Student: The target is a branched-chain amino acid ABC transporter substrate-binding protein: MSIEDTNKIDMIGILKNNESVISLGITDHLSWNDEINNHLFLLQEKINSYLRFIESGEIYESFPTAKGKVDFLIEVFFQYKIPQECINFLDKVNELLSSTNIRLRYEETDNC

The starting design is an antibody Fv, numbered sequentially along each chain: VH: EVQLVESGGGLVQPGGSLRLSCAASGFSLSQADMNWVRQAPGKGLEWVGEINTYTKTPTTHYAESVKGRFTISRDDSKNSLYLQMNSLKTEDTAVYYCARERSGMSESGYYSLGLDPWGQGTTVTVSS VL: DIVMTQTPLSLSVTPGQPASISCKSSQSLLNINGNTGLNWVLQKPGQSPQRLIYEVSNRASGVPDRFSGSGSGTDFTLKISRVEAEDVGVYYCMQSLTFITFGQGTKLEIK

Modelled complex:
């Protein structure tokens, strides 16, 4: 599972300390050494797939624990340090989501 | 490269106020869940409170010992976290640390990866 | 409201010998997602605390494999297979299921 499989939800669960929020995880295992724009397109398509999953209501059928919950957090877990272009992209995504109940965050993993 | 630096500690009388700062570098506070932890002289670690970013409006939670007296806030434009301490008591004397709470997801779901990094700490002494 | 109880509170160990620290929580640390919010923190003399182990058994980056964590539910253990001089300090268990609480700490000394 990863951003290369744009039609799958990598992870889903209940958020720590706020059981009213559904958390969805994206794993991004790709390095940023080559073709930054191609990598950003994959990330964009993965995020769009998550947004469709939420907006269509499919999330409530596929993950019944989500029933009755209307707030969502999408987190991207990057294996590699992200470039400024990716930060700018994610900032723009959050700006577009500002009128919704969906928030996007990210974390760079340290090989935990 | 990821670093937290606390400041603002000092000597204050009981009933007084003090504001601590925590400057973050190498990551954005708008993407992080942050905690304050304190350590009284010769004592163990005690959690003070948190500020998280799970929703668009950050939420805070506090230990009972400080609830109503301490307020956690942050300024994303300065990438800085604050602890406003009011109505200080002698038992508030401690070294105060800020720390980032890490998070992860595995095949089994969302979970806490503990606190990493911790700042160097700043000392608050409440004494007459 | 989760209370963390450590034993022993103090431990004096000959270099090269094993050490074991117990931590017990007042309630299960298993979350709704099936993860266990139990961590270990080390504070070396004169230093800030540092993450040692997270989610029961995962070593933080840079932590030697002589450190291991185990346990489930309410009972947890930190083991050091062979104590070295650099291991001196105070070890805290820390729950991160509902906010954060620490154990009392276990001071490890070399004799």
């Amino acid at each position: 599972m990863s951003i290369e499989d744009t039609n799958k939800i990598d992870m889903i669960g209940i958020l720590k300390n706020n059981e009213s929020v559904i958390s969805l995880g994206i794993t991004d295992h790709l390095s940023w050494n080559d073709e930054i724009n191609n990598h950003l397109f994959l990330l964009q398509e993965k995020i769009n797939s998550y947004l469709r999953f939420i907006e269509s209501g499919e999330i409530y059928e596929s993950f019944p624990t989500a029933k009755g919950k209307v707030d969502f957090l999408i987190e991207v877990f990057f294996q590699y340090k992200i470039p400024q272009e990716c930060i700018n992209f994610l900032d723009k995504v959050n700006e577009l989501l500002s009128s919704t109940n969906i928030r996007l965050r990210y974390e760079e993993t340290d090989n935990c | 490269e990821v670093q937290l630096v606390e400041s603002g500690g000092g000597l204050v009388q009981p009933g007084g106020s003090l504001r601590l700062s925590c400057a973050a570098s190498g990551f954005s506070l708008s993407q992080a869940d942050m905690n304050w932890v304190r350590q009284a002289p010769g004592k163990g670690l005690e959690w003070v409170g948190e500020i998280n970013t799970y929703t668009k409006t950050p939420t805070t939670h506090y230990a009972e010992s400080v609830k109503g007296r301490f307020t956690i806030s942050r300024d994303d434009s300065k990438n800085s976290l604050y602890l406003q301490m009011n109505s200080l008591k002698t038992e508030d004397t401690a070294v105060y640390y800020c720390a980032r709470e890490r998070s992860g997801m595995s095949e089994s779901g969302y979970y806490s990866l503990g606190l990493d990094p911790w700042g160097q700490g700043t000392t608050v002494t409440v004494s007459s | 409201d989760i209370v963390m109880t450590q034993t022993p509170l103090s431990l004096s160990v000959t270099p090269g010998q094993p050490a074991s620290i117990s931590c017990k929580s007042s309630q299960s640390l298993l979350n709704i997602n099936g993860n266990t919010g139990l961590n270990w923190v080390l504070q070396k003399p004169g230093q800030s605390p540092q993450r040692l182990i997270y989610e029961v058994s995962n070593r933080a980056s840079g932590v030697p494999d002589r450190f291991s964590g185990s346990g489930s539910g309410t009972d947890f253990t930190l083991k050091i297979s062979r104590v070295e001089a650099e291991d001196v300090g105070v070890y805290y268990c820390m729950q991160s299921l509902t906010f954060i609480t620490f154990g009392q700490g276990t001071k490890l000394e070399i004799k």

How does it sit?

Tutor: All structures and outcomes here are computed predictions, untested by experiment. Heavy-chain CDR-H1 and CDR-H2 hold the target strand carrying Arg103 and Arg105, while CDR-H3 lies across neighbouring strands. The light chain meets the target loop from Ile14 to Asn17.

Student: In CDR-H3, heavy-chain Met105 rests against target Met11, Ile12, Ser23, Leu24 and Phe77. Does Met105Ser make the binder less effective?

Tutor: No, it is predicted to be about equally effective, and methionine stays. Serine still touches target Met11 and Phe77, suggesting that the longer reach adds little.

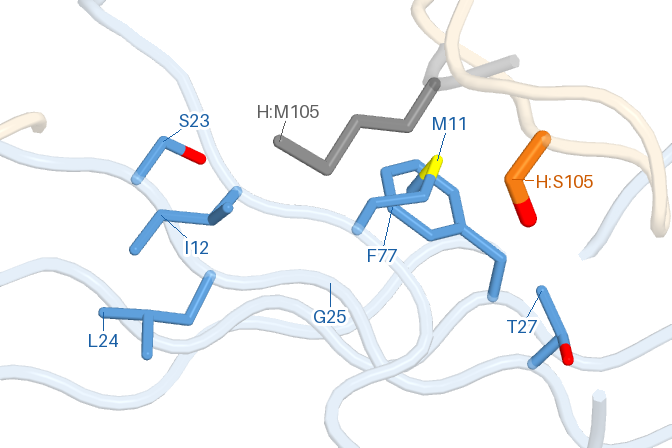
Heavy-chain Met105Ser, with the old side chain gray, the new one orange, and target residues, including Met11 and Phe77, blue. These views use one predicted model apiece and draw its polar contacts as dashes; only those that persist from model to model count as bonds in the text.

Student: Heavy-chain Lys56, in CDR-H2, hydrogen-bonds to the target backbone at Leu97, Ser98 and Thr100. True or false: Lys56His changes binding very little.

Tutor: False; predicted binding improves, and this mutant becomes the working design. Histidine bonds to the backbone of target Leu97 and Ile102, and nestles against both, plus Ser98 and Arg103. Its compact ring probably fits better between helix and strand.

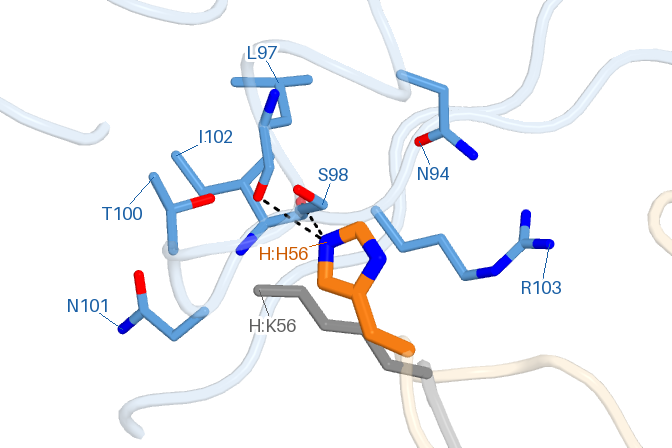
Heavy-chain Lys56His beside target Leu97, Ser98, Ile102 and Arg103.

Student: Heavy-chain Asp33, in CDR-H1, forms a salt bridge with target Arg105. Does Asp33Asn make a better binder?

Tutor: No, the prediction is about the same, so aspartate stays. Asparagine hydrogen-bonds to target Arg105, which seems an adequate replacement in this design.

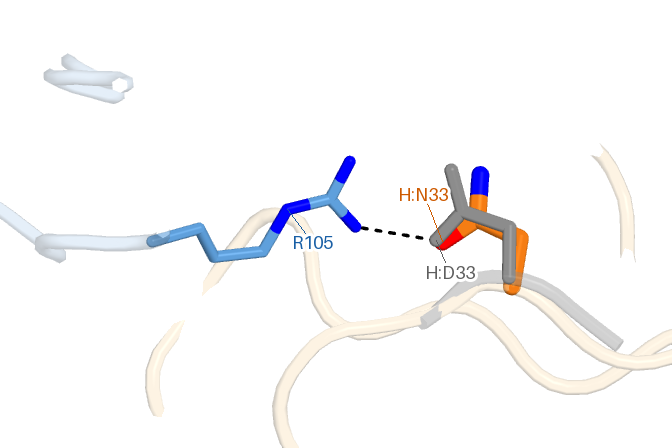
Heavy-chain Asp33Asn beside target Arg105.

Student: Nearby, heavy-chain Gln31 lies against target Tyr106 and bonds to its backbone. Does Gln31Lys weaken binding?

Tutor: Yes, the prediction is far worse. The mutant cannot be placed reliably on the target, so its contacts are unknown. Repulsion from target Arg103 and Arg105 is one possible cause.

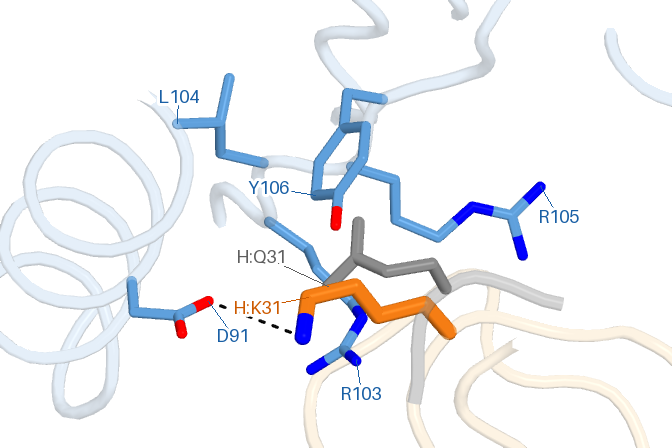
Heavy-chain Gln31Lys with target Arg103, Arg105 and Tyr106.

Student: True or false: replacing that same glutamine through heavy-chain Gln31Trp makes little difference.

Tutor: False; modelled binding deteriorates. Tryptophan spreads over target Leu90, Asp91 and Leu104 through Tyr106, but the backbone bond disappears, as does one from heavy-chain Tyr54 to target Lys16. Extra surface apparently cannot repay those losses.

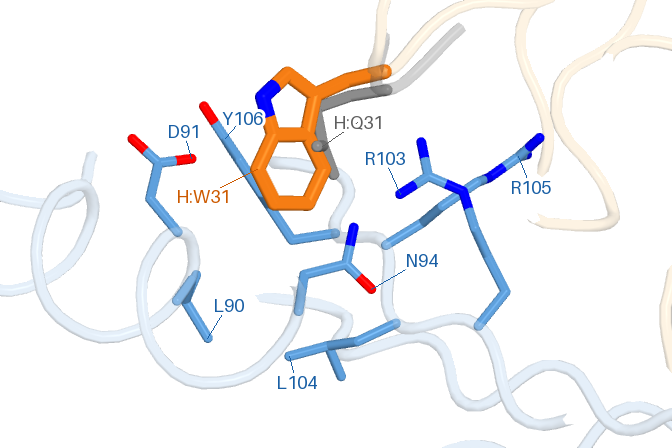
Heavy-chain Gln31Trp with target Leu90, Asp91 and Tyr106.

Student: Light-chain Thr98, in CDR-L3, only grazes target Asn17. Does Thr98Ser improve the binder?

Tutor: No, predicted binding is essentially unchanged, and threonine stays. Serine brushes the same residue, so the methyl group seems unimportant.

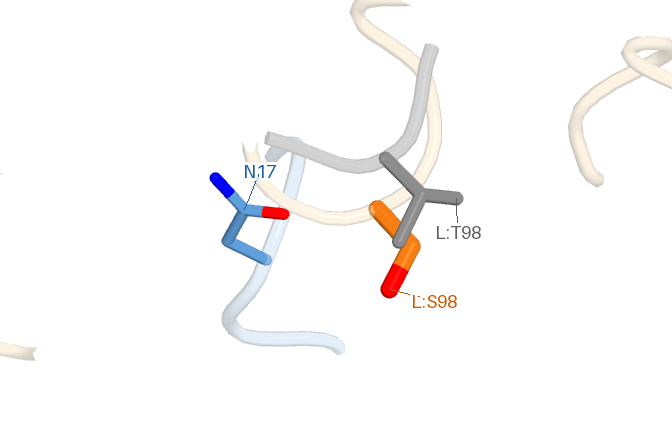
Light-chain Thr98Ser near target Asn17.

Student: Heavy-chain Ser106, in CDR-H3, hardly reaches target Met11. Does Ser106Thr make the binder less effective?

Tutor: No, it is predicted to be more effective, and the working design takes this substitution. Threonine has no lasting target contact, and some interactions elsewhere vanish, including the salt bridge from light-chain Arg51 to target Asp110. The contacts don't explain the gain.

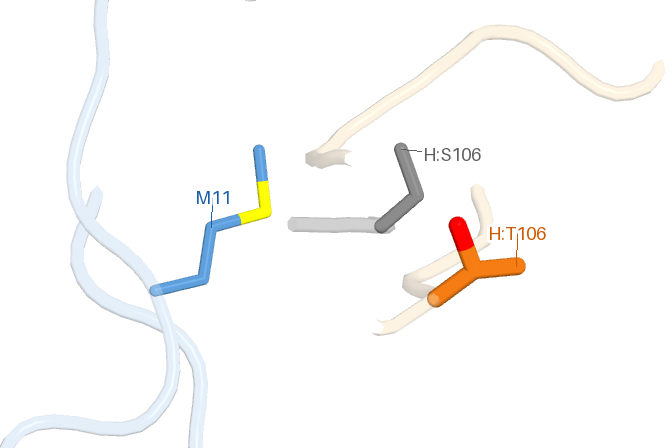
Heavy-chain Ser106Thr near target Met11.

Student: Heavy-chain Asp33 still pairs with target Arg105. True or false: in this new background, Asp33Asn changes little.

Tutor: False; now computed binding deteriorates. A hydrogen bond again replaces the salt bridge, and added CDR-H3 contacts don't compensate. The value of the charge apparently depends on the rest of the design.

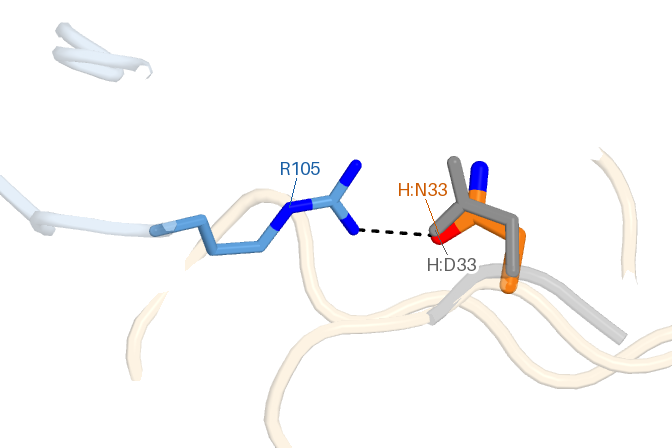
Heavy-chain Asp33Asn facing target Arg105.

Student: Light-chain Asn33, in CDR-L1, leans on target Met11. Does Asn33Leu make a better binder?

Tutor: No, a far worse one is predicted. Leucine lies against target Gly13 and Ile14 instead. Asparagine bonds to the backbone there in the starting design, so this stretch may prefer a polar neighbour.

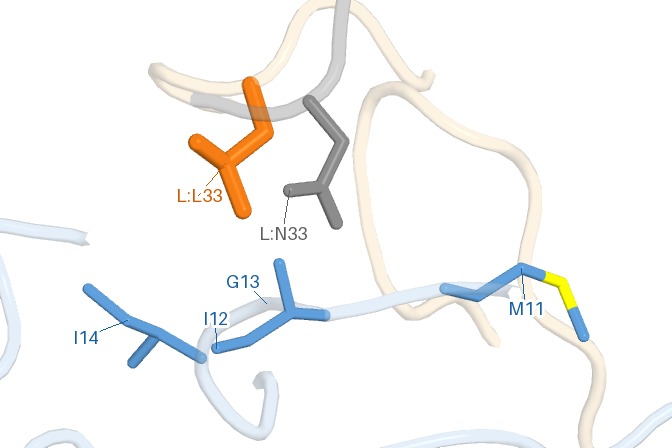
Light-chain Asn33Leu with target Met11, Gly13 and Ile14.

Student: Heavy-chain His56 sits among target Leu97, Ser98, Ile102 and Arg103. Does His56Gln reduce binding?

Tutor: Yes, weaker binding is expected. Glutamine keeps both backbone hydrogen bonds but fits closely against only target Ser98. That suggests histidine's advantage lies in the packing of its ring.

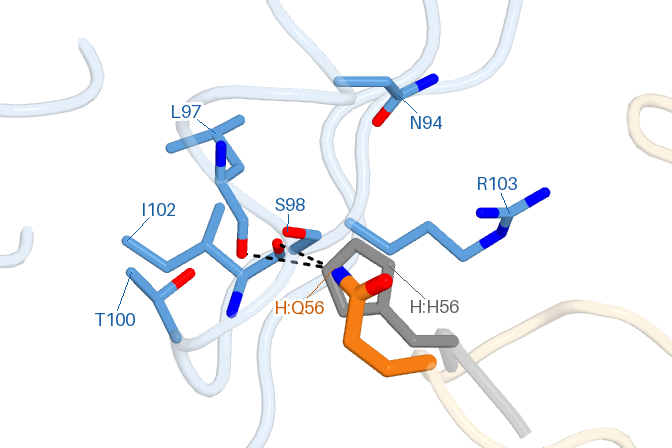
Heavy-chain His56Gln among target Leu97, Ser98, Ile102 and Arg103.

Student: Heavy-chain Tyr54, in CDR-H2, covers target Leu15, Val21 and Arg105. True or false: Tyr54Ser hardly matters.

Tutor: False; predicted binding worsens. Serine retains only target Leu15, and is probably too small to span the surface that the aromatic ring covers.

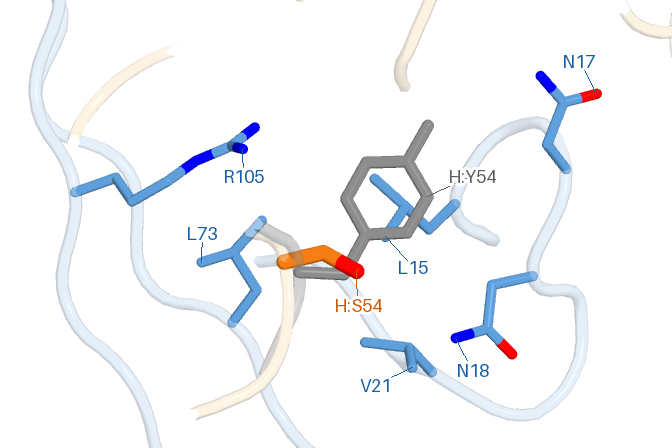
Heavy-chain Tyr54Ser with target Leu15, Val21 and Arg105.

Student: Light-chain Ile32, in CDR-L1, presses against target Ile14. Is the Ile32Ser mutant a better binder?

Tutor: No, it is modelled as a worse one. Serine scarcely reaches target Ile14, likely giving up a useful hydrophobic contact.

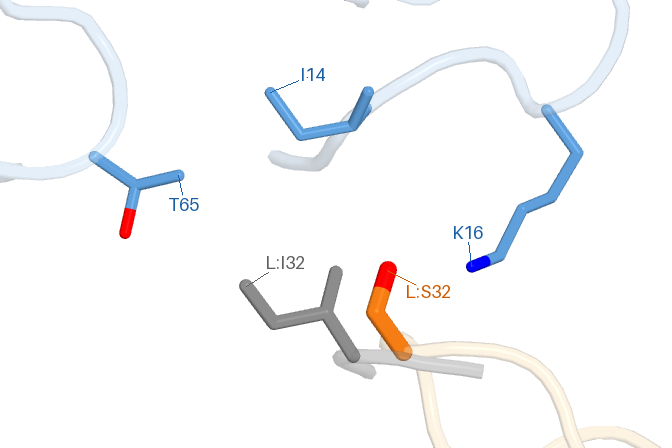
Light-chain Ile32Ser near target Ile14, Lys16 and Thr65.

Student: Heavy-chain Thr53, in CDR-H2, hydrogen-bonds to target Arg105 and, through its own backbone, to target Arg103. Does Thr53Trp make the binder less effective?

Tutor: Yes, far less, by prediction. Tryptophan keeps the backbone bond and leans on target Arg103, but loses the Arg105 bond, while heavy-chain His56 loses its packing against target Leu97. The bulk may displace the loop.

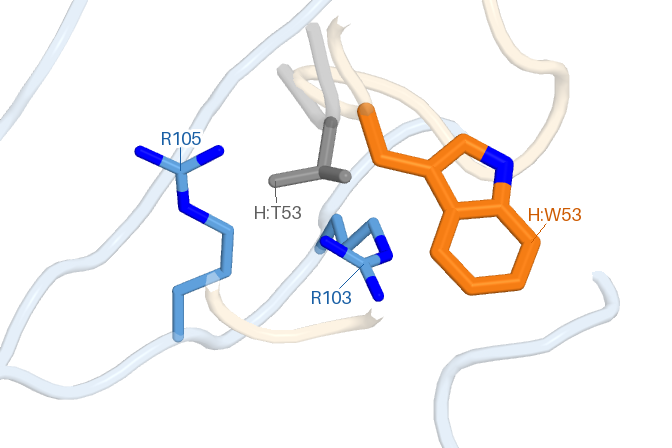
Heavy-chain Thr53Trp beside target Arg103 and Arg105.

Student: Heavy-chain Ser112, in CDR-H3, has no consistent target contact in the working design. True or false: Ser112Thr changes binding very little.

Tutor: False; predicted binding improves greatly, making this the working design. Threonine meets target Leu15. Heavy-chain Tyr54 also gains contact with target Lys16 and Leu73, and heavy-chain His61 bonds to target Glu19. The added methyl may fill a gap and settle the surrounding interface.

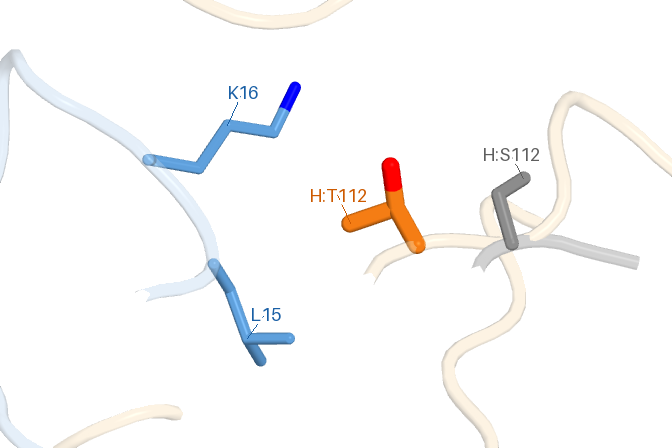
Heavy-chain Ser112Thr beside target Leu15 and Lys16.

Student: Heavy-chain Thr53 still bonds to both target arginines. Does Thr53Tyr make a better binder?

Tutor: No, a much worse one is expected. Like tryptophan, tyrosine holds target Arg103 but loses the Arg105 bond. Heavy-chain Asn52 and His61 also lose their bonds to target Glu19. A large ring again seems not to fit.

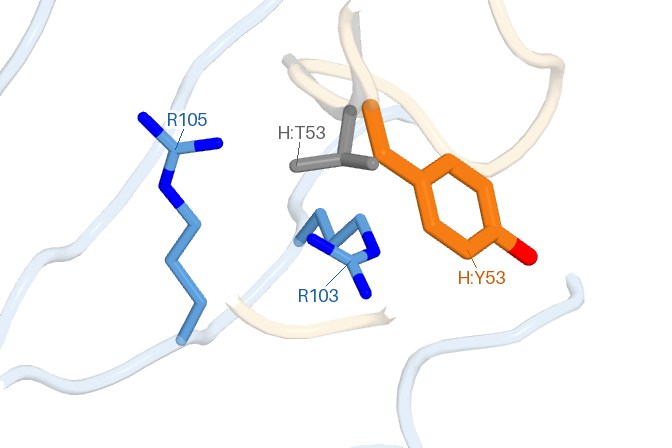
Heavy-chain Thr53Tyr beside target Arg103 and Arg105.

Student: Heavy-chain Tyr111, in CDR-H3, just brushes target Leu15. Does Tyr111Arg weaken binding?

Tutor: Yes, computed binding is weaker. Arginine finds no stable partner on the target, and heavy-chain Tyr110 loses contact with target Gly25. The original tyrosine may help shape the loop.

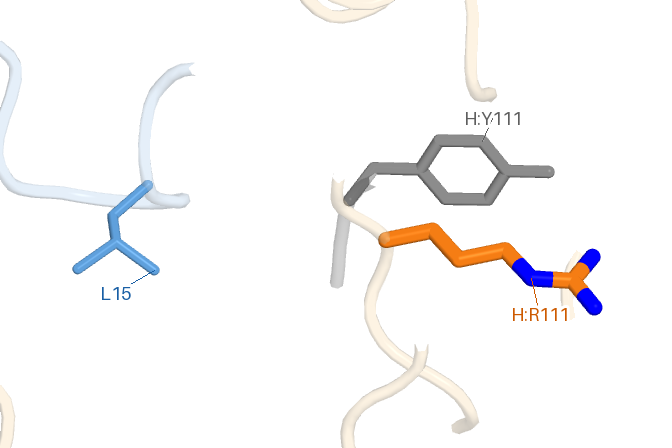
Heavy-chain Tyr111Arg near target Leu15.

Student: Heavy-chain Asp33 retains its salt bridge to target Arg105. True or false: Asp33Trp has little effect.

Tutor: False; predicted binding deteriorates sharply. Tryptophan lies against target Lys16 and Asn17, while target Arg105 loses both the salt bridge and its bond from heavy-chain Thr53. New hydrogen bonds elsewhere apparently cannot replace that pairing.

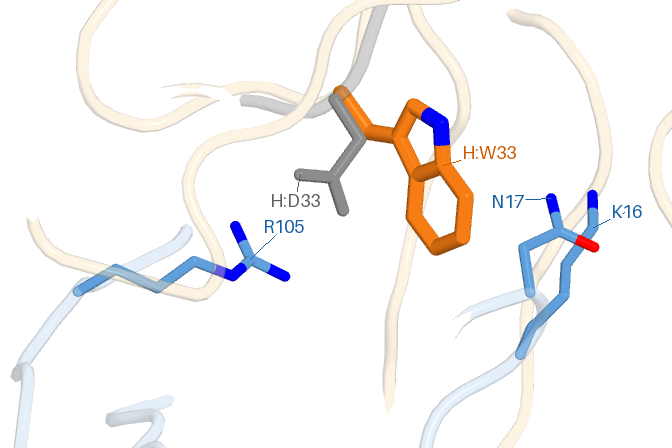
Heavy-chain Asp33Trp with target Lys16, Asn17 and Arg105.

Student: Which design comes out best overall?

Tutor: The one carrying heavy-chain Lys56His, Ser106Thr and Ser112Thr. It is predicted to bind far better than the start, with a confidently modelled interface: VH: EVQLVESGGGLVQPGGSLRLSCAASGFSLSQADMNWVRQAPGKGLEWVGEINTYTHTPTTHYAESVKGRFTISRDDSKNSLYLQMNSLKTEDTAVYYCARERSGMTESGYYTLGLDPWGQGTTVTVSS VL: DIVMTQTPLSLSVTPGQPASISCKSSQSLLNINGNTGLNWVLQKPGQSPQRLIYEVSNRASGVPDRFSGSGSGTDFTLKISRVEAEDVGVYYCMQSLTFITFGQGTKLEIK

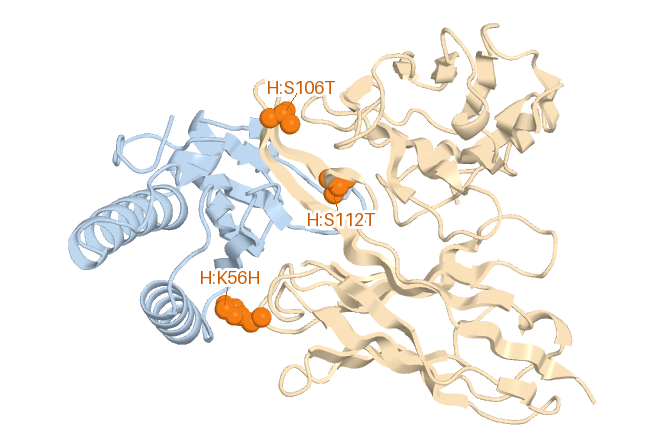
The whole final complex, with the target pale blue, the binder pale orange, and heavy-chain Lys56His, Ser106Thr and Ser112Thr as orange spheres.

Student: So what does this target want from a binder?

Tutor: Along the target strand from Arg103 to Tyr106, the predictions favor modestly sized polar partners: an amide at heavy-chain 31, an acid at heavy-chain 33 and threonine at heavy-chain 53. Beside these they favor rings, with heavy-chain Tyr54 over target Val21 and Leu73, and heavy-chain His56 between helix and strand.

Around target Ile14 and Leu15, they favor hydrophobic light-chain Ile32, polar light-chain Asn33 and small, branched heavy-chain Thr112. Heavy-chain Thr106 and Tyr111 are preferred despite little direct contact. Heavy-chain Tyr110 covers a broad target patch, though no mutant tests it, while heavy-chain 105 and light-chain 98 tolerate serine.

The predictions argue against lysine at heavy-chain 31, against shrinking heavy-chain Tyr54 or light-chain Ile32 to serine, and against trading the polar bonds at heavy-chain 31, 33 or 53 for aromatic bulk.